User: The target is the B30.2/SPRY domain of rat Ret finger protein-like 4A.

Target sequence: EPQLNFILTMDPSMKIFQVNMILDVDTAQNNLIISEDLRSVYHTSQTQDRKKCAERFDPSPCVLGSSRFTSGCHYWEVVVGTSKEWDIGICKESINRQEVVYLSEKKGFWTVGVRNEEVYAASTDPLTVLLVNPRLHRVGIFLDLLEKSVSFWDLGDGSHIYTFLEIPDTEPFRPFFSPANTYPDEEQVISICPVMNPS

Starting binder sequence: MRLLELGRARVDTGDRIIFFLDENLNVWVRINDDPVIPLSEFARYYGLKGRVFRRRRGLRIRVIVEYTFPDGRVKELYFFKRLQ

Predicted structure:
Amino acid sequence: EPQLNFILTMDPSMKIFQVNMILDVDTAQNNLIISEDLRSVYHTSQTQDRKKCAERFDPSPCVLGSSRFTSGCHYWEVVVGTSKEWDIGICKESINRQEVVYLSEKKGFWTVGVRNEEVYAASTDPLTVLLVNPRLHRVGIFLDLLEKSVSFWDLGDGSHIYTFLEIPDTEPFRPFFSPANTYPDEEQVISICPVMNPS
Amino acid sequence: MRLLELGRARVDTGDRIIFFLDENLNVWVRINDDPVIPLSEFARYYGLKGRVFRRRRGLRIRVIVEYTFPDGRVKELYFFKRLQ
């Protein structure tokens, strides 16, 4: 019984809005390892010796991107590779970073991710289970503050994953990243893709 | 008739679909390389029922194409576009 699905294809013009961002180490929870180029992150069992910082997540294994978005359109790409657990998206600037994070729209998180049992979900209340190609490797994220939306795209074939609508515009948004933390001795890395300039 | 491209989709069976908006905000569709047809004929081609919802804010428009399968399942495609 073939199942007819119309799968939106990402508009290539979204890439015009690509942001050259890095991870904000001052926000990184102390069990996260961030690469020298500040674009890759994974979780480790060894707590890192970092200066105390009010902006740092504790205890949840989260980190923010360097960008703060208040208007316009913004695009970035995240390589999730073969990682079995991750959450990516945006959050409000004002979220409480010094408590356990519950990923929901009501708490100021607009994320797509995969955890335990390989279930892909969007951070709605209650969560929305997603049908995603299991070979998902690279995700495009498009924030449109004019339309009050953030959308997620499978860059393997350009297919739409999810769109949050009616996001509030009362404070800045930050890119949000949370790598796998169930397998702390396996380097399940997620990475921000750099902007590639035309030659 | 001038058509503004709204967006593109694929059918999981291989067809390539382009959605357009005319100056009266009606939706038109091209399947593969065929001539452009109204949304109602597009829906009938796949044995579906189709509806369109529009939300306009100034020069920006959200278009939702809702389609209903014979078994009653409902799916939606969302498009966001700037009008000129």
């Amino acid at each position: 019984e073939p199942q007819l699905n119309f799968i939106l294809t990402m508009d290539p013009s979204m890439k015009i809005f690509q942001v050259n961002m890095i991870l904000d180490v001052d926000t990184a929870q102390n069990n996260l390892i961030i690469s020298e180029d500040l674009r890759s992150v994974y979780h480790t069992s060894q707590t890192q010796d970092r200066k105390k910082c009010a902006e740092r997540f504790d205890p949840s294994p989260c980190v923010l991107g360097s960008s703060r978005f208040t208007s316009g359109c913004h695009y970035w790409e995240v390589v999730v590779g073969t990682s079995k657990e991750w959450d990516i998206g945006i959050c409000k600037e004002s979220i409480n970073r010094q408590e356990v994070v519950y990923l929901s729209e009501k708490k100021g998180f607009w994320t797509v991710g995969v955890r335990n049992e390989e279930v892909y979900a969007a951070s709605t209340d209650p969560l929305t289970v997603l049908l995603v190609n299991p070979r998902l490797h690279r995700v495009g994220i498009f924030l449109d503050l004019l339309e009050k939306s953030v959308s997620f795209w499978d860059l393997g074939d350009g297919s739409h994953i999810y769109t949050f609508l009616e996001i509030p515009d009362t404070e800045p948004f930050r890119p949000f990243f949370s790598p796998a933390n169930t397998y702390p001795d396996e380097e399940q890395v997620i990475s921000i893709c750099p902007v590639m300039n035309p030659s | 008739m001038r058509l503004l491209e709204l967006g593109r989709a694929r059918v999981d069976t291989g067809d390539r679909i382009i959605f357009f908006l005319d100056e009266n905000l009606n939706v038109w569709v091209r399947i593969n390389d065929d001539p452009v047809i109204p949304l109602s004929e597009f829906a009938r081609y796949y044995g579906l029922k189709g509806r369109v919802f529009r939300r306009r804010r100034g020069l920006r428009i959200r278009v939702i194409v809702e389609y209903t399968f014979p078994d009653g399942r409902v799916k939606e495609l969302y498009f966001f576009k700037r009008l000129q």

Every structure and outcome here is predicted, and none comes from measurement.

The first trial is Y67K, where the binder's tyrosine rests against target F6. Tell me plainly whether it helps or harms binding.

Advisor: It harms predicted binding badly, leaving the variant without a reliable pose. The likely reason is that a charged lysine suits the nonpolar ring of F6 poorly.

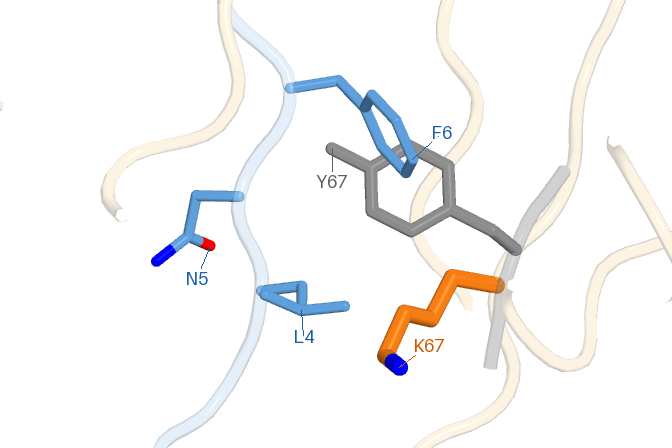
Y67K near target L4, N5 and F6, with the old side chain gray, the new one orange and target residues blue. In every panel, a dashed line is a polar contact in that particular model; a bond that most other predictions lack is treated as absent in the text.

User: Binder R60 forms salt bridges with target D144 and E147 and lies against L146. What is the expected outcome of R60D relative to the incumbent, the best design so far?

Advisor: Binding is expected to be severely impaired. No dependable pose emerges, plausibly because aspartate turns attraction to an acidic patch into repulsion.

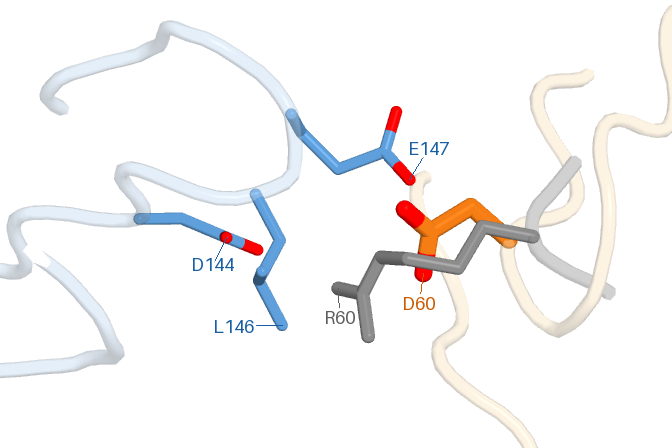
R60D laid onto the earlier design's pose, beside target D144, L146 and E147.

User: Binder R8, in the first strand, pairs its backbone with that of target T9. Is R8M a help, a hindrance or neither?

Advisor: A hindrance, by prediction. Methionine keeps the backbone hydrogen bond and leans on T9, but binder R10 loses its hydrogen bond to target S159, and binder R57 comes near the similarly charged target K148. Those indirect changes may explain the cost.

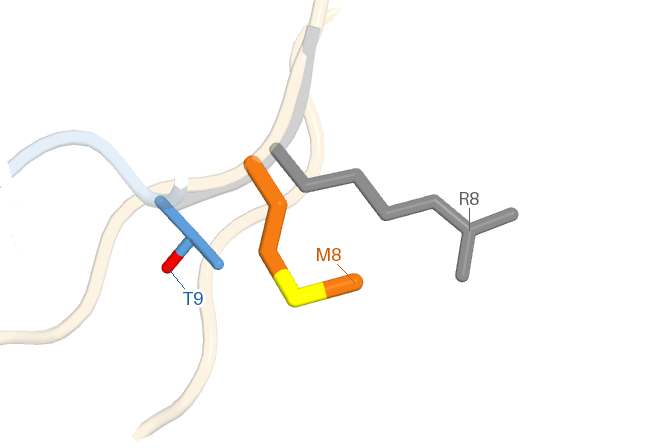
R8M beside target T9.

User: Binder R62 has a salt bridge to target E166. Does the R62I variant bind more tightly than the incumbent?

Advisor: No, it is predicted to bind far less tightly, and its placement becomes uncertain. Isoleucine cannot pair with glutamate, which probably contributes.

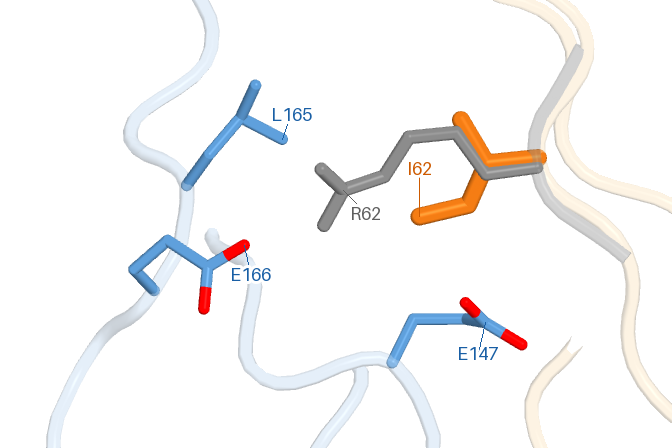
R62I laid onto the earlier design's pose, near target E147, L165 and E166.

User: Does the design bind better with R60W, which replaces the arginine paired with target D144 and E147?

Advisor: No, predicted binding is much worse, with no trustworthy pose. A large ring apparently cannot stand in for a positive charge beside these acids.

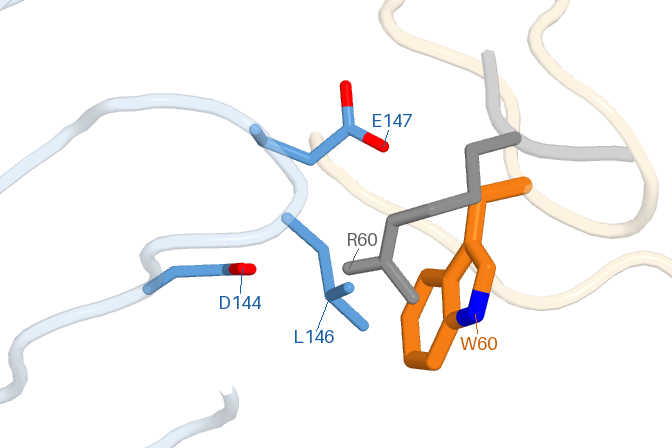
R60W near target D144, L146 and E147.

User: Binder D12, in a loop, touches target L4 and N5 and hydrogen-bonds to the N5 backbone. Does D12N help or harm?

Advisor: It helps predicted binding, and this variant becomes the incumbent. Asparagine keeps those contacts and adds a hydrogen bond to the backbone of target Q3. Its amide can donate hydrogen bonds where a carboxylate cannot, which probably explains the gain.

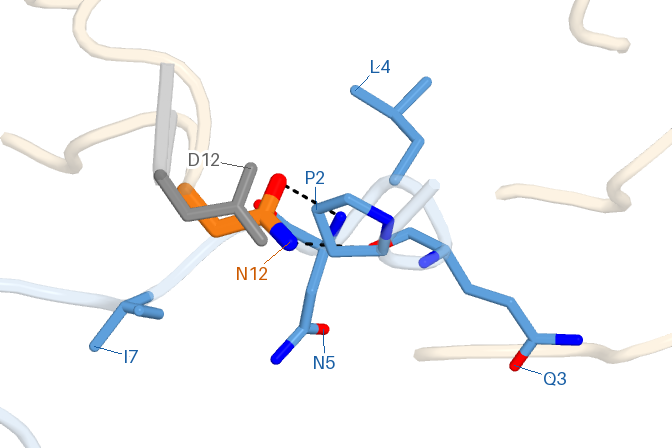
D12N alongside target Q3, L4 and N5.

User: What is expected of N12Y, which replaces that asparagine and its side-chain contacts along target Q3, L4 and N5?

Advisor: Binding is expected to be impaired relative to the incumbent. Tyrosine lies against target P2 and Q3, and the hydrogen bonds disappear. The ring seems too bulky to let the loop follow the target's backbone closely.

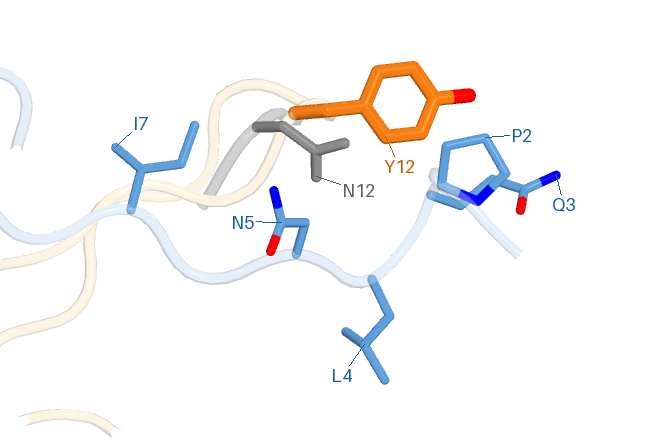
N12Y alongside target P2, Q3, L4 and N5.

User: In the incumbent, binder R62 forms salt bridges with target E147 and E166 and hydrogen-bonds to the E147 backbone. What is your verdict on R62L?

Advisor: A predicted hindrance. Leucine only grazes target L165. Binder R57 gains a hydrogen bond to the backbone of target L146, and binder Y78 reaches target H160 and T163, but these apparently cannot repay the lost charge pairing.

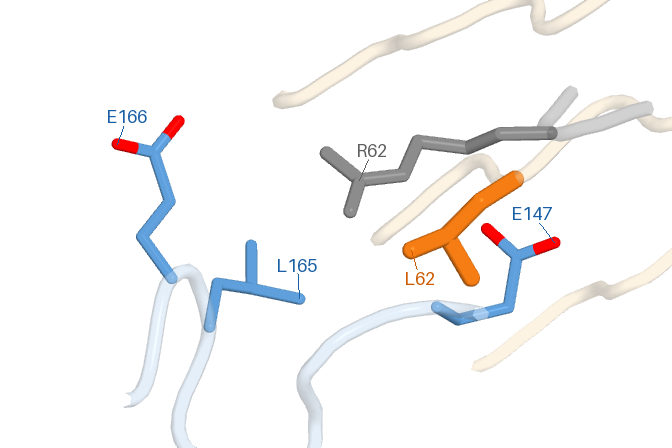
R62L near target E147, L165 and E166.

User: Binder Y78, in the sixth strand, sits against target L165. Does the Y78I variant bind more tightly than the incumbent?

Advisor: Yes, more tightly in the prediction, so the swap is carried forward with D12N. Isoleucine contacts both T163 and L165 on the target, and binder R55 regains a salt bridge to target E166. A compact, branched side chain favors strands and may fit this surface better.

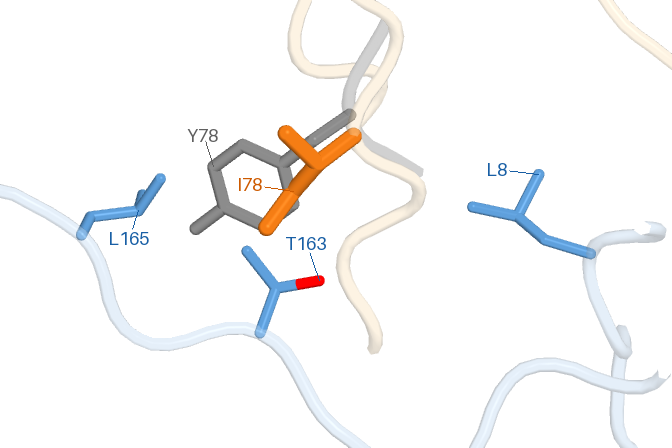
Y78I with target L8, T163 and L165.

User: Binder I64, in the fifth strand, just brushes target L165. Is binding better with I64A?

Advisor: No, it is computed to be about the same, so I64 stays. Alanine makes no lasting target contact, and binder I78 loses touch with L165. Those contacts seem to contribute little.

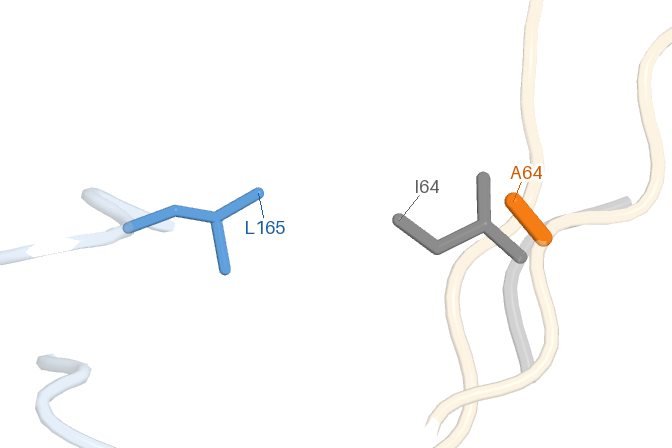
I64A near target L165.

User: Binder R60 now has a salt bridge to target E147. Plainly, does R60M help or harm?

Advisor: It greatly harms modelled binding. Methionine scarcely reaches E147. Since it is long and flexible but neutral, the result suggests that arginine's charged tip is what matters.

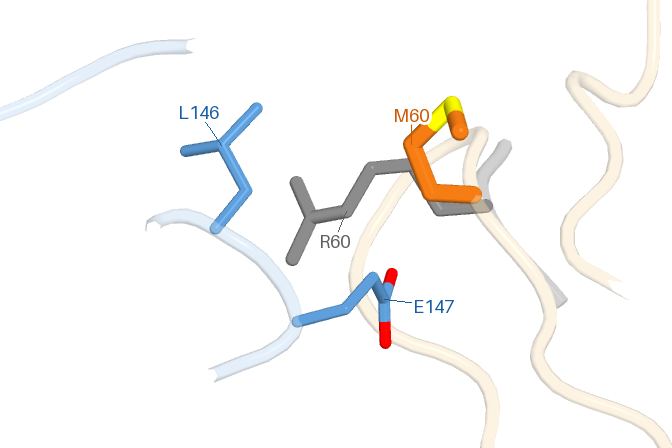
R60M beside target L146 and E147.

User: Binder F69, in the fifth strand, rests on target L4. Report the expected outcome of F69M.

Advisor: Predicted binding is comparable, and the incumbent stays. Methionine touches target Q3 and L4, while binder R73 loses its contact with Q3. A flexible nonpolar chain appears to cover L4 about as well as a ring.

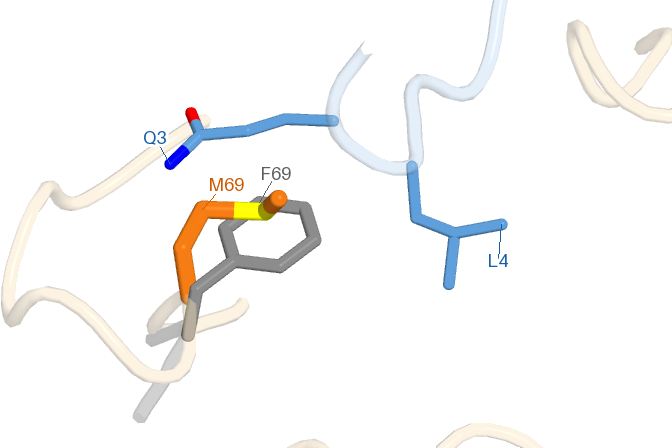
F69M beside target Q3 and L4.

User: Binder R55, in the fourth strand, forms a salt bridge with target E166. Is R55K a help, a hindrance or neither?

Advisor: Neither, really, according to the prediction, so R55 remains. Lysine makes the same salt bridge, suggesting that either positive side chain serves.

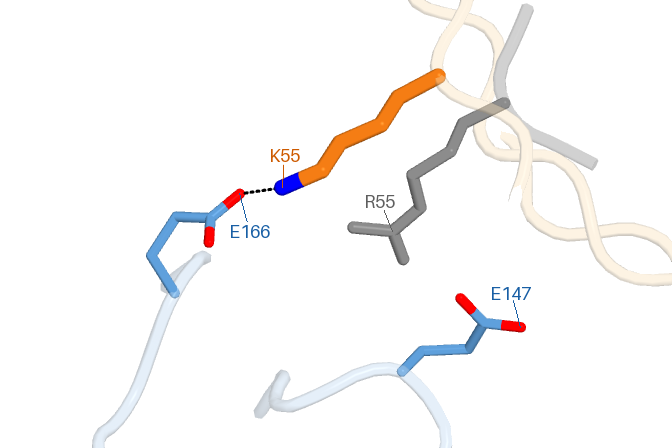
R55K near target E147 and E166.

User: Y67L replaces the fifth-strand tyrosine that lies against target F6. Does this variant bind more tightly than the incumbent?

Advisor: Yes, it is predicted to bind more tightly, and it becomes the incumbent. Leucine keeps the F6 contact, binder F69 now touches F6 too, and binder K75 hydrogen-bonds to the F6 backbone. A smaller side chain that is nonpolar, unlike lysine, may let its neighbors close in.

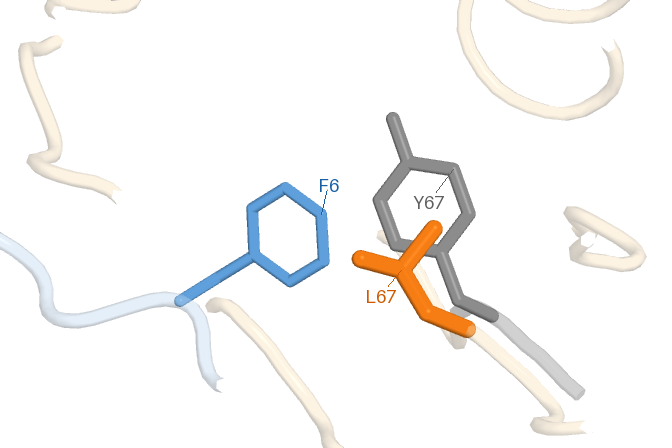
Y67L beside target F6.

User: With binder F69 now touching both L4 and F6 of the target, is binding better with F69M?

Advisor: No, modelled binding is again about the same, and F69 is kept. Methionine holds both contacts, so an aromatic ring seems optional. Elsewhere, binder R10 adds a hydrogen bond to target T9 and binder R55 a salt bridge to target E147, without evident benefit.

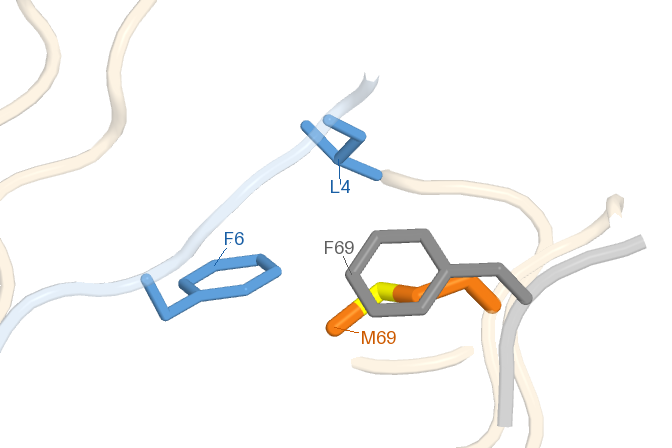
F69M beside target L4 and F6.

User: Binder N12 still touches target L4 and N5 and hydrogen-bonds to the Q3 and N5 backbones. Does N12S help or harm?

Advisor: Neither, as computed, so N12 stays. Serine keeps the hydrogen bonds but loses the L4 contact, while binder R55 pairs with target E147 and binder F80 meets target L165. A small hydrogen-bond donor is probably enough here.

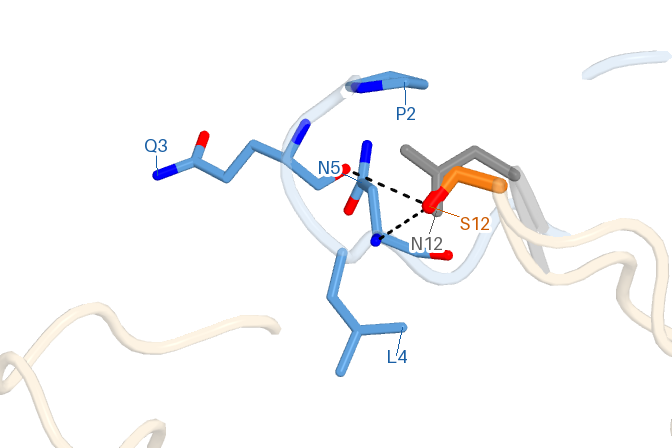
N12S alongside target P2, Q3, L4 and N5.

User: Binder K49, in the fourth strand, has no consistent contact with the target. What is the expected outcome of K49R?

Advisor: Binding is expected to be comparable, and the incumbent is unchanged. Arginine also stays clear of the target, which probably explains the result, although binder R10 gains a hydrogen bond to the backbone of target D157 and binder R55 a salt bridge to target E147.

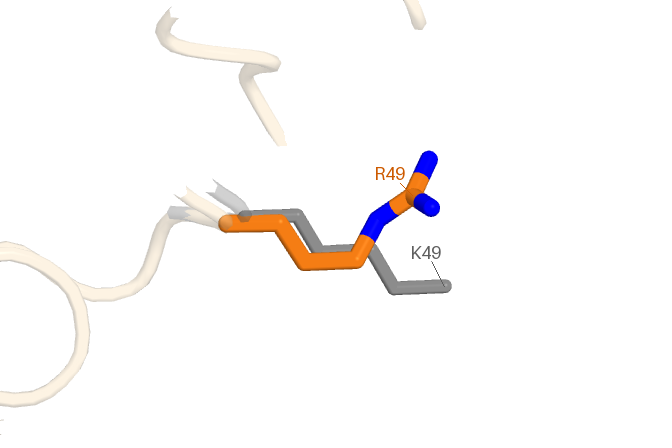
K49R, with no target residue close enough to be drawn.

User: Which design is best overall?

Advisor: The one carrying D12N/Y67L/Y78I. It is predicted to bind far better than the starting design, and its interface is modelled with confidence.

Final binder sequence: MRLLELGRARVNTGDRIIFFLDENLNVWVRINDDPVIPLSEFARYYGLKGRVFRRRRGLRIRVIVELTFPDGRVKELIFFKRLQ

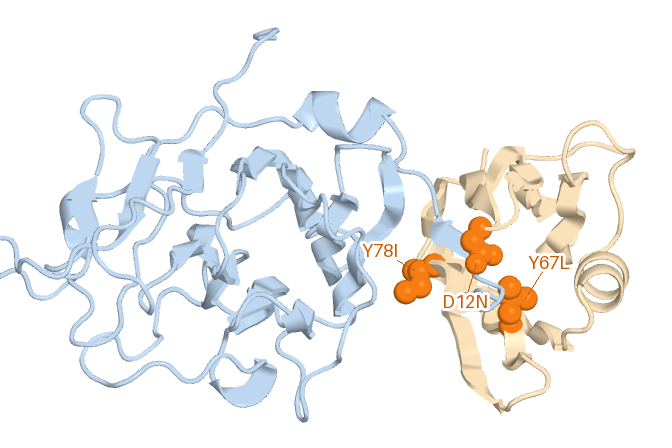
The whole final complex, with the target pale blue, the binder pale orange and the D12N/Y67L/Y78I side chains as orange spheres.

User: What does this target want from a binder?

Advisor: The predictions favor backbone pairing, with binder R8, R10 and N12 running along target T9, I7 and N5. Position 12 does best with a small donor, asparagine or serine, and position 8 prefers arginine to methionine.

They also favor nonpolar cover for target L4, F6 and L8, supplied by binder A9, V11, F42, Y46, L48, L67, F69, L77 and F79. Leucine outperforms tyrosine at binder position 67, as isoleucine does at 78, opposite target T163 and L165. Binder position 69 accepts phenylalanine or methionine.

Finally, they favor positive charge facing target D144, E147 and E166: arginine at binder positions 60 and 62, and arginine or lysine at 55. The swaps they advise against are acidic or nonpolar replacements at 60, nonpolar ones at 62, lysine at 67 and a bulky ring at 12.